# Designing a minibinder against a Paenibacillus DUF4937 protein

Target, a DUF4937 domain-containing protein from Paenibacillus: MFVKWIECSVLKSKLHHFSSAQEKWSSLSNVQGCAGQLGGWEHRKEMSIAHIFGFWTDELSYQQFMNGYHDDIYERTGQSGTFEGINIVSGHMSDDALSSIISKSDRLRYISENSDLASFVKLQLLVQDCVQFESKIMLKAGQMKGVHLDIELEPSWTAKNKAV

Starting binder, 85 residues: MSTEELEKEILEYIEKLKEKFKGNEKAMEILDRLEKLAKKIADDKEKLERYYRAVKFLDENLDDELMDEFADELMENVEELEKEM

The target site combines strand residues, including His92, Glu113, Ser115, Phe120, Lys136 and Met138, with loop residues Ser94, Asp116, Leu117 and Lys140. The binder meets it mainly through helices 3 and 4 and their connecting loop. All structures and binding effects here are model predictions, not experimental findings.

Each round mutates the current lead, initially the starting binder, which changes only when a variant beats it.

## Round 1

Can p.Phe70Leu with p.Glu73Asp be regarded as beneficial for target engagement? No, the pair is predicted to be detrimental.

In helix 4, Leu70 keeps target His92 and Met138 but loses the ring's contacts with Ala118 and Leu139. Asp73 retains the salt bridge to target Lys140 and escapes the like charge of Glu59. Reduced packing may be responsible, though neither mutation is tested alone.

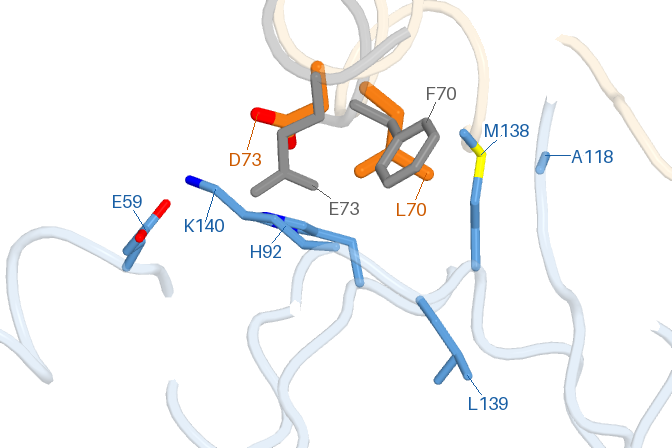
p.Phe70Leu and p.Glu73Asp near target His92, Met138 and Lys140, with old side chains gray, new ones orange and target residues blue. The close-ups each come from a single predicted structure, whose polar contacts are dashed; the text counts only contacts that most of the models share.

## Round 2

Estimate whether p.Glu73Tyr improves, impairs or maintains binding. It likely impairs it.

Tyrosine removes the charge that pairs with target Lys140 and adds a bulky ring. No reliable pose emerges, so the cause remains uncertain.

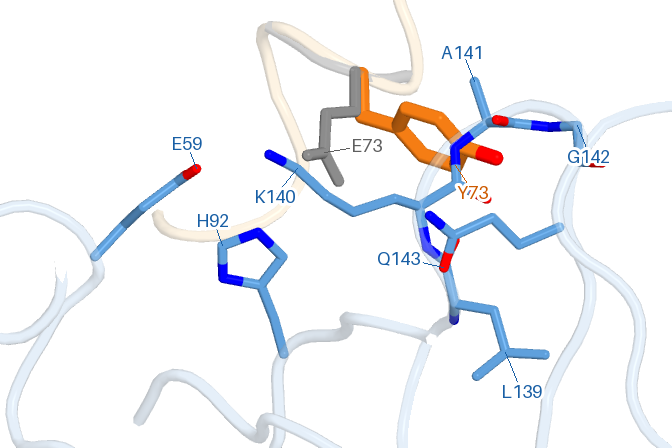
p.Glu73Tyr laid onto the earlier pose, near target Glu59, His92 and Lys140.

## Round 3

Say whether p.Ala54Gln raises predicted binding. It doesn't; it lowers it.

Ala54, in helix 3, rests against target Leu117. A longer, polar side chain may fit poorly there, although the variant cannot be placed with confidence.

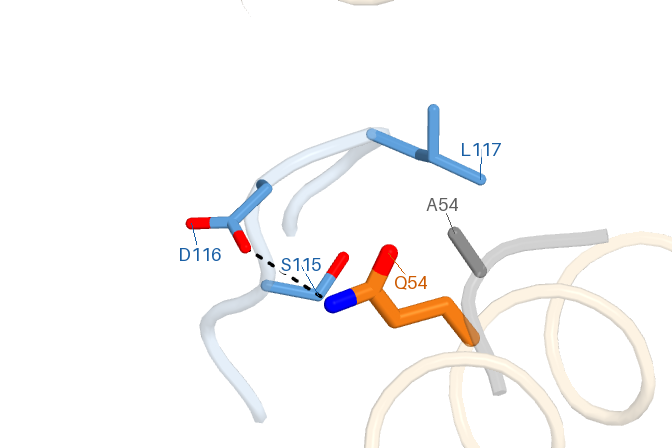
p.Ala54Gln beside target Ser115, Asp116 and Leu117.

## Round 4

What is your best estimate: does p.Phe57Asn with p.Glu65Asp strengthen, weaken or preserve binding? It strengthens it, by this estimate, and both mutations enter the current lead.

In helix 3, Phe57 lies against target Glu113, Ser115 and Phe120. Asn57 keeps the latter two and hydrogen-bonds to Ser115, while binder Asn61 gains a hydrogen bond to target Glu113. In the loop, Asp65 still touches target Ser94 but no longer sits near negatively charged Asp96. Better polar matching at either position could explain the gain.

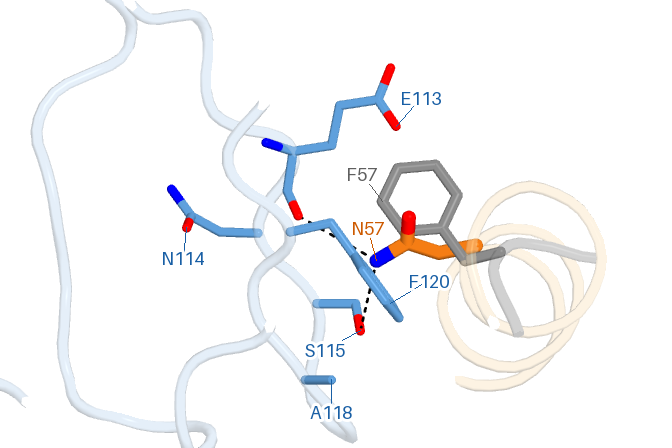
p.Phe57Asn with target Glu113, Ser115 and Phe120.

## Round 5

Can p.Leu58Phe with p.Leu74Phe be considered beneficial? No, the prediction is strongly detrimental.

Leu58, in helix 3, contacts target Leu117 and Phe120, and Leu74, in helix 4, contacts target Met138. Larger rings may overcrowd this hydrophobic patch, but there is no dependable pose to confirm it.

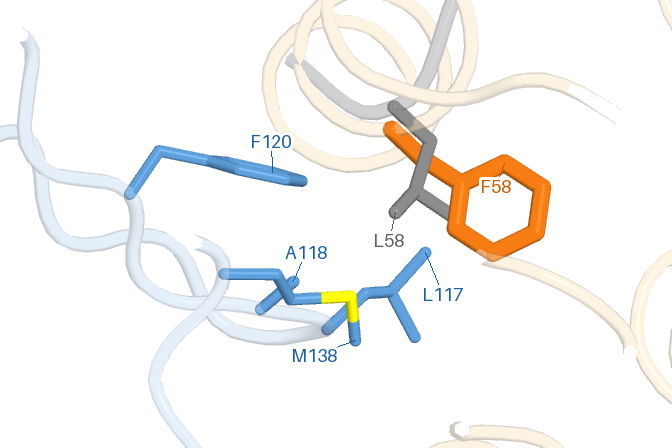
p.Leu58Phe near target Leu117, Phe120 and Met138.

## Round 6

Estimate whether p.Ala54Ile with p.Asp65Glu improves, impairs or maintains binding. The pair likely impairs it.

Ile54 keeps target Leu117 and adds Asp116, while Glu65 still touches target Ser94. Elsewhere, binder Glu76 loses a salt bridge to target Lys140. Greasy bulk beside an acid may be unfavorable, but the reversal at 65 could also contribute.

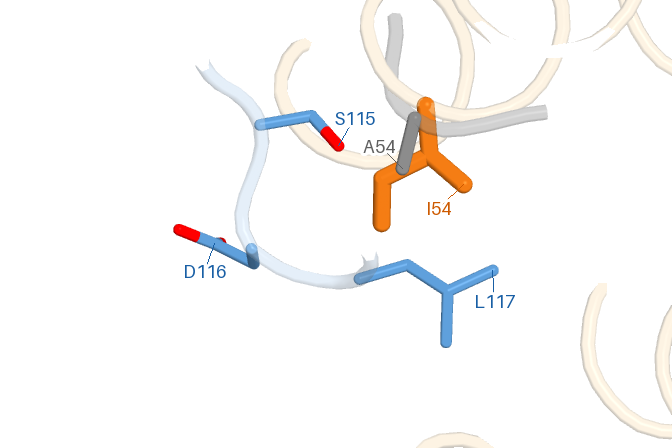
p.Ala54Ile beside target Asp116 and Leu117.

## Round 7

Say whether p.Leu66Asn raises predicted binding. It does, and the current lead takes up Asn66.

Leu66, in the loop, packs against target Phe120, Lys136 and Met138, whereas Asn66 only grazes Ser94 and Lys136. However, backbone hydrogen bonds appear between binder Glu60 and target Lys136, and binder Asp65 and target Ser94. Asparagine may favor a loop shape that seats its neighbors better.

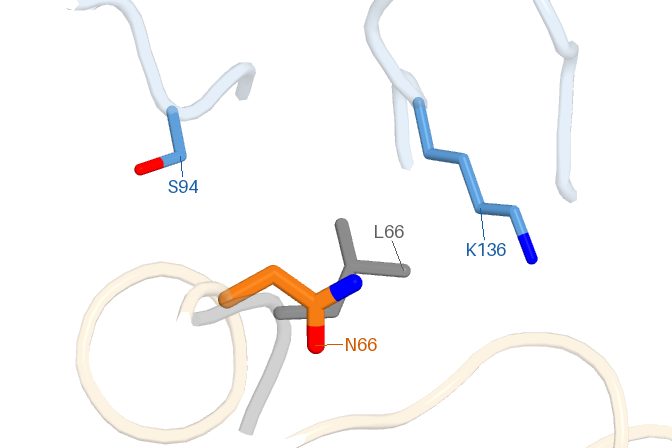
p.Leu66Asn near target Ser94 and Lys136, with the old binder laid onto the new pose.

## Round 8

By your best estimate, does p.Ala54His strengthen, weaken or preserve binding? It weakens it greatly, by this estimate.

A ring replaces the methyl group facing target Leu117, and the pose becomes uncertain. Together with glutamine and isoleucine, this suggests that position 54 has little spare room.

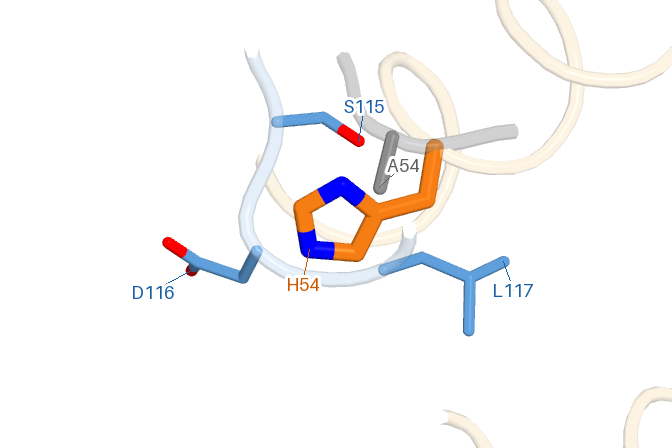
p.Ala54His beside target Ser115, Asp116 and Leu117.

## Round 9

Can p.Phe70Leu with p.Asn77Trp be regarded as beneficial? No, it is modelled as detrimental.

Leu70 loses the ring's contacts with target Lys136 and Ile137. Trp77, in helix 4, keeps the hydrogen bond to target Leu117's backbone but packs against Ser119 instead. The binder shifts and its Asn57 loses target Ser115. Either mutation could be responsible.

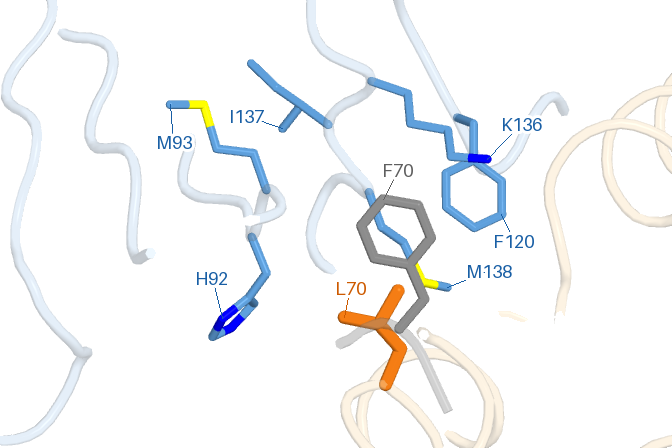
p.Phe70Leu with target His92, Phe120, Lys136, Ile137 and Met138.

## Round 10

Estimate whether p.Leu62Lys with p.Leu74Met improves, impairs or maintains binding. It likely impairs it severely.

Lysine brings charge to a loop position touching target Phe120, and flexible methionine replaces the leucine against target Met138. Either could disturb hydrophobic packing, but no trustworthy pose is available.

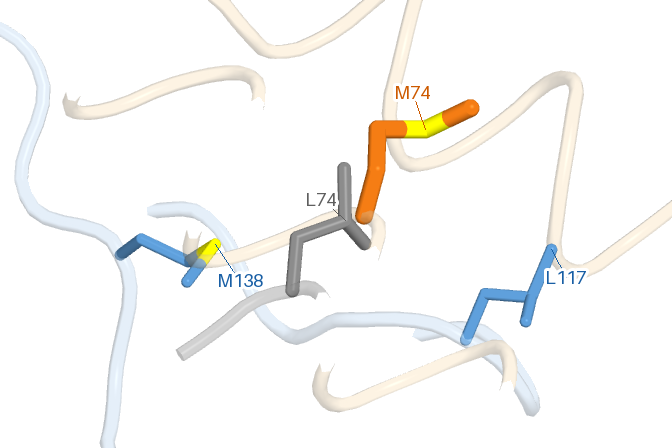
p.Leu74Met laid onto the earlier pose, near target Leu117 and Met138.

## Round 11

Say whether p.Glu60Arg with p.Glu73Arg raises predicted binding. It doesn't; it lowers it sharply.

Glu60, in helix 3, sits near target Glu113, so charge reversal might seem attractive, but it also makes the backbone bond to Lys136. Glu73 now contacts target His92, Met138, Lys140 and Ala141. The arginines may be repelled by those lysines, though the variant's placement is unresolved.

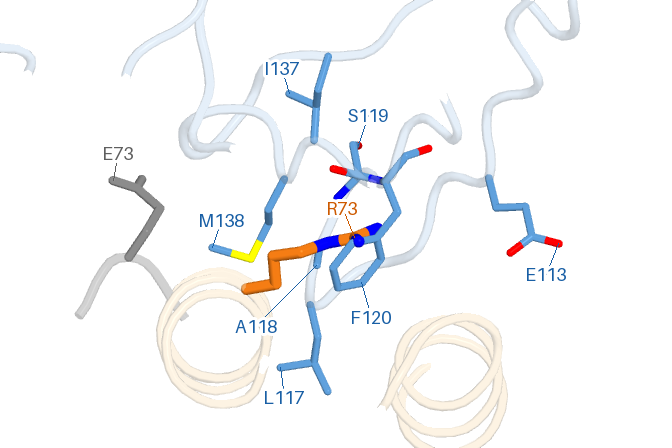
p.Glu73Arg laid onto the earlier pose, with target Leu117, Phe120 and Met138.

## Round 12

Would you estimate that p.Asn77Leu strengthens, weakens or preserves binding? It weakens it markedly, by this estimate.

Leucine is similar in size but cannot make Asn77's side-chain hydrogen bond to the backbone of target Leu117. No convincing pose remains, suggesting that this bond helps anchor helix 4.

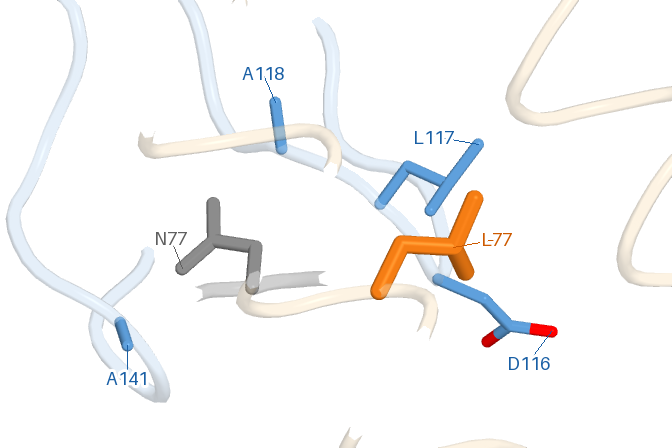
p.Asn77Leu laid onto the earlier pose, near target Leu117 and Ala118.

## Round 13

Can p.Asn66Ser be considered beneficial? No, it is predicted to be highly detrimental.

Serine brushes only target Ser94. Binder Asp65 loses its backbone bond to that residue, and binder Phe70 loses target Lys136 and Ile137. Polarity alone seems insufficient, and asparagine may specifically support the loop's shape.

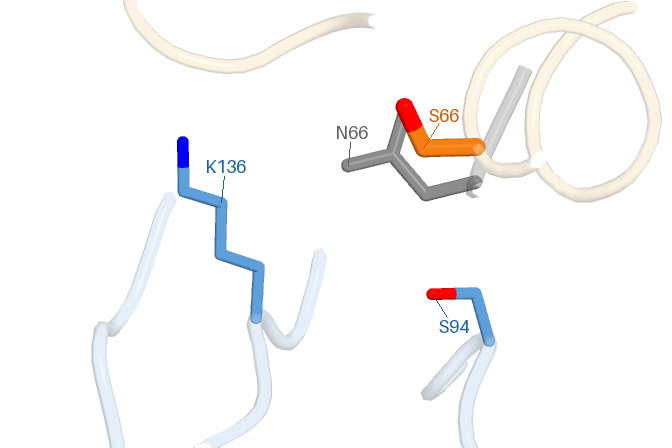
p.Asn66Ser near target Ser94 and Lys136.

## Round 14

Estimate whether p.Leu74Tyr improves, impairs or maintains binding. It likely impairs it substantially.

Tyr74 reaches beyond target Met138 to Leu117, Ala118 and Phe120. Meanwhile, binder Leu58 loses target Leu117 and Phe120, and binder Asp65 loses its backbone bond to target Ser94. The ring appears to gain contacts by displacing existing ones.

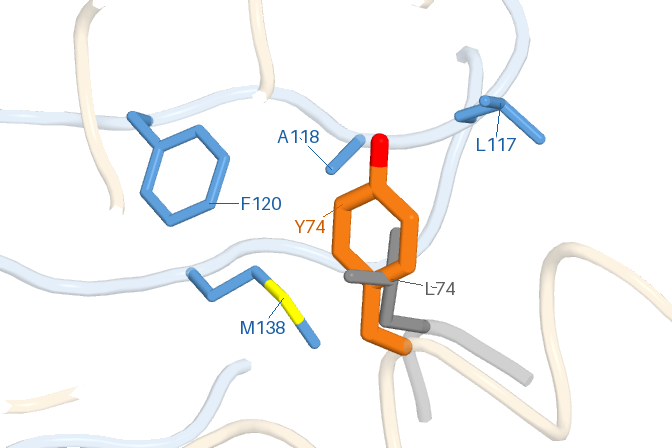
p.Leu74Tyr among target Leu117, Ala118, Phe120 and Met138.

## Round 15

Say whether p.Tyr51Met raises predicted binding. It does, and Met51 joins the current lead.

Neither residue at this helix 3 position touches the target consistently. Binder Arg50 gains packing against target Asp116, and binder Val78 against target Leu117. The effect is presumably indirect, and the contacts do not reveal its mechanism.

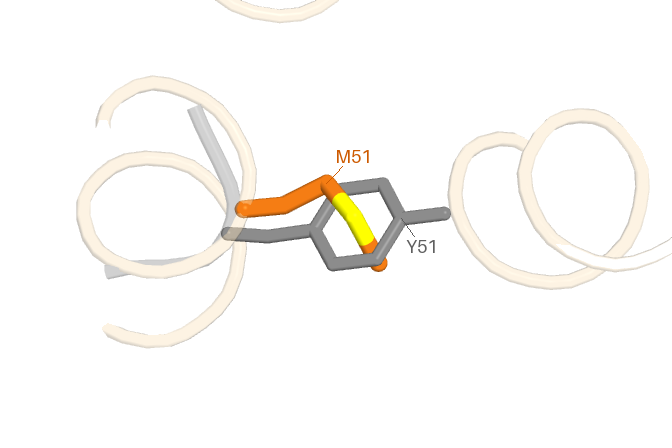
p.Tyr51Met, with no target residue close enough to draw.

## Round 16

What is your best estimate: does p.Phe70Ile with p.Glu73Asn strengthen, weaken or preserve binding? It weakens it greatly, by this estimate.

Ile70 retains only target Met138 from the ring's broad footprint. Asn73 hydrogen-bonds to target Leu139's backbone but loses His92 and carries no charge to complement Lys140. Binder Glu69 also loses its bond to target Met1's backbone. Both mutations may contribute.

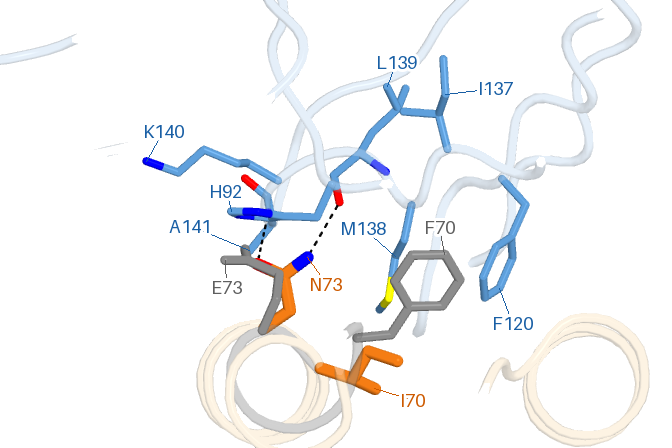
p.Phe70Ile and p.Glu73Asn with target His92, Phe120, Met138, Leu139 and Lys140.

## What this target wants

The best design comes from round 15 and carries p.Tyr51Met, p.Phe57Asn, p.Glu65Asp and p.Leu66Asn. It is predicted to bind far better than the starting binder, with a confidently modelled interface.

Final sequence: MSTEELEKEILEYIEKLKEKFKGNEKAMEILDRLEKLAKKIADDKEKLERMYRAVKNLDENLDDDNMDEFADELMENVEELEKEM

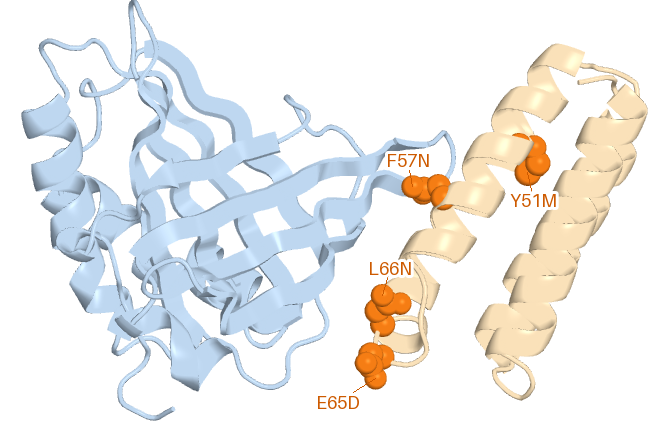
The final complex, with the target pale blue, the binder pale orange and side chains that differ from the start as orange spheres.

The predictions favor a closely fitted hydrophobic center: small Ala54 against target Leu117, binder leucines 58, 62 and 74 against target Leu117, Phe120 and Met138, and aromatic Phe70 spanning target His92, Phe120 and Met138.

Around it, they favor polar binder residues: Asn57 bonding to target Ser115, Asn77 to target Leu117's backbone, Asp65 beside target Ser94, and Glu73 near target Lys140. Asn66 and Met51 seem to help indirectly.

They disfavor enlarging binder positions 54 and 74, removing the hydrogen bond at 77, and placing serine at 66 or tyrosine at 73. Variants that shrink Phe70, enlarge Leu58 or add positive charge at 60, 62 or 73 also fare worse, although those mutations appear only in pairs.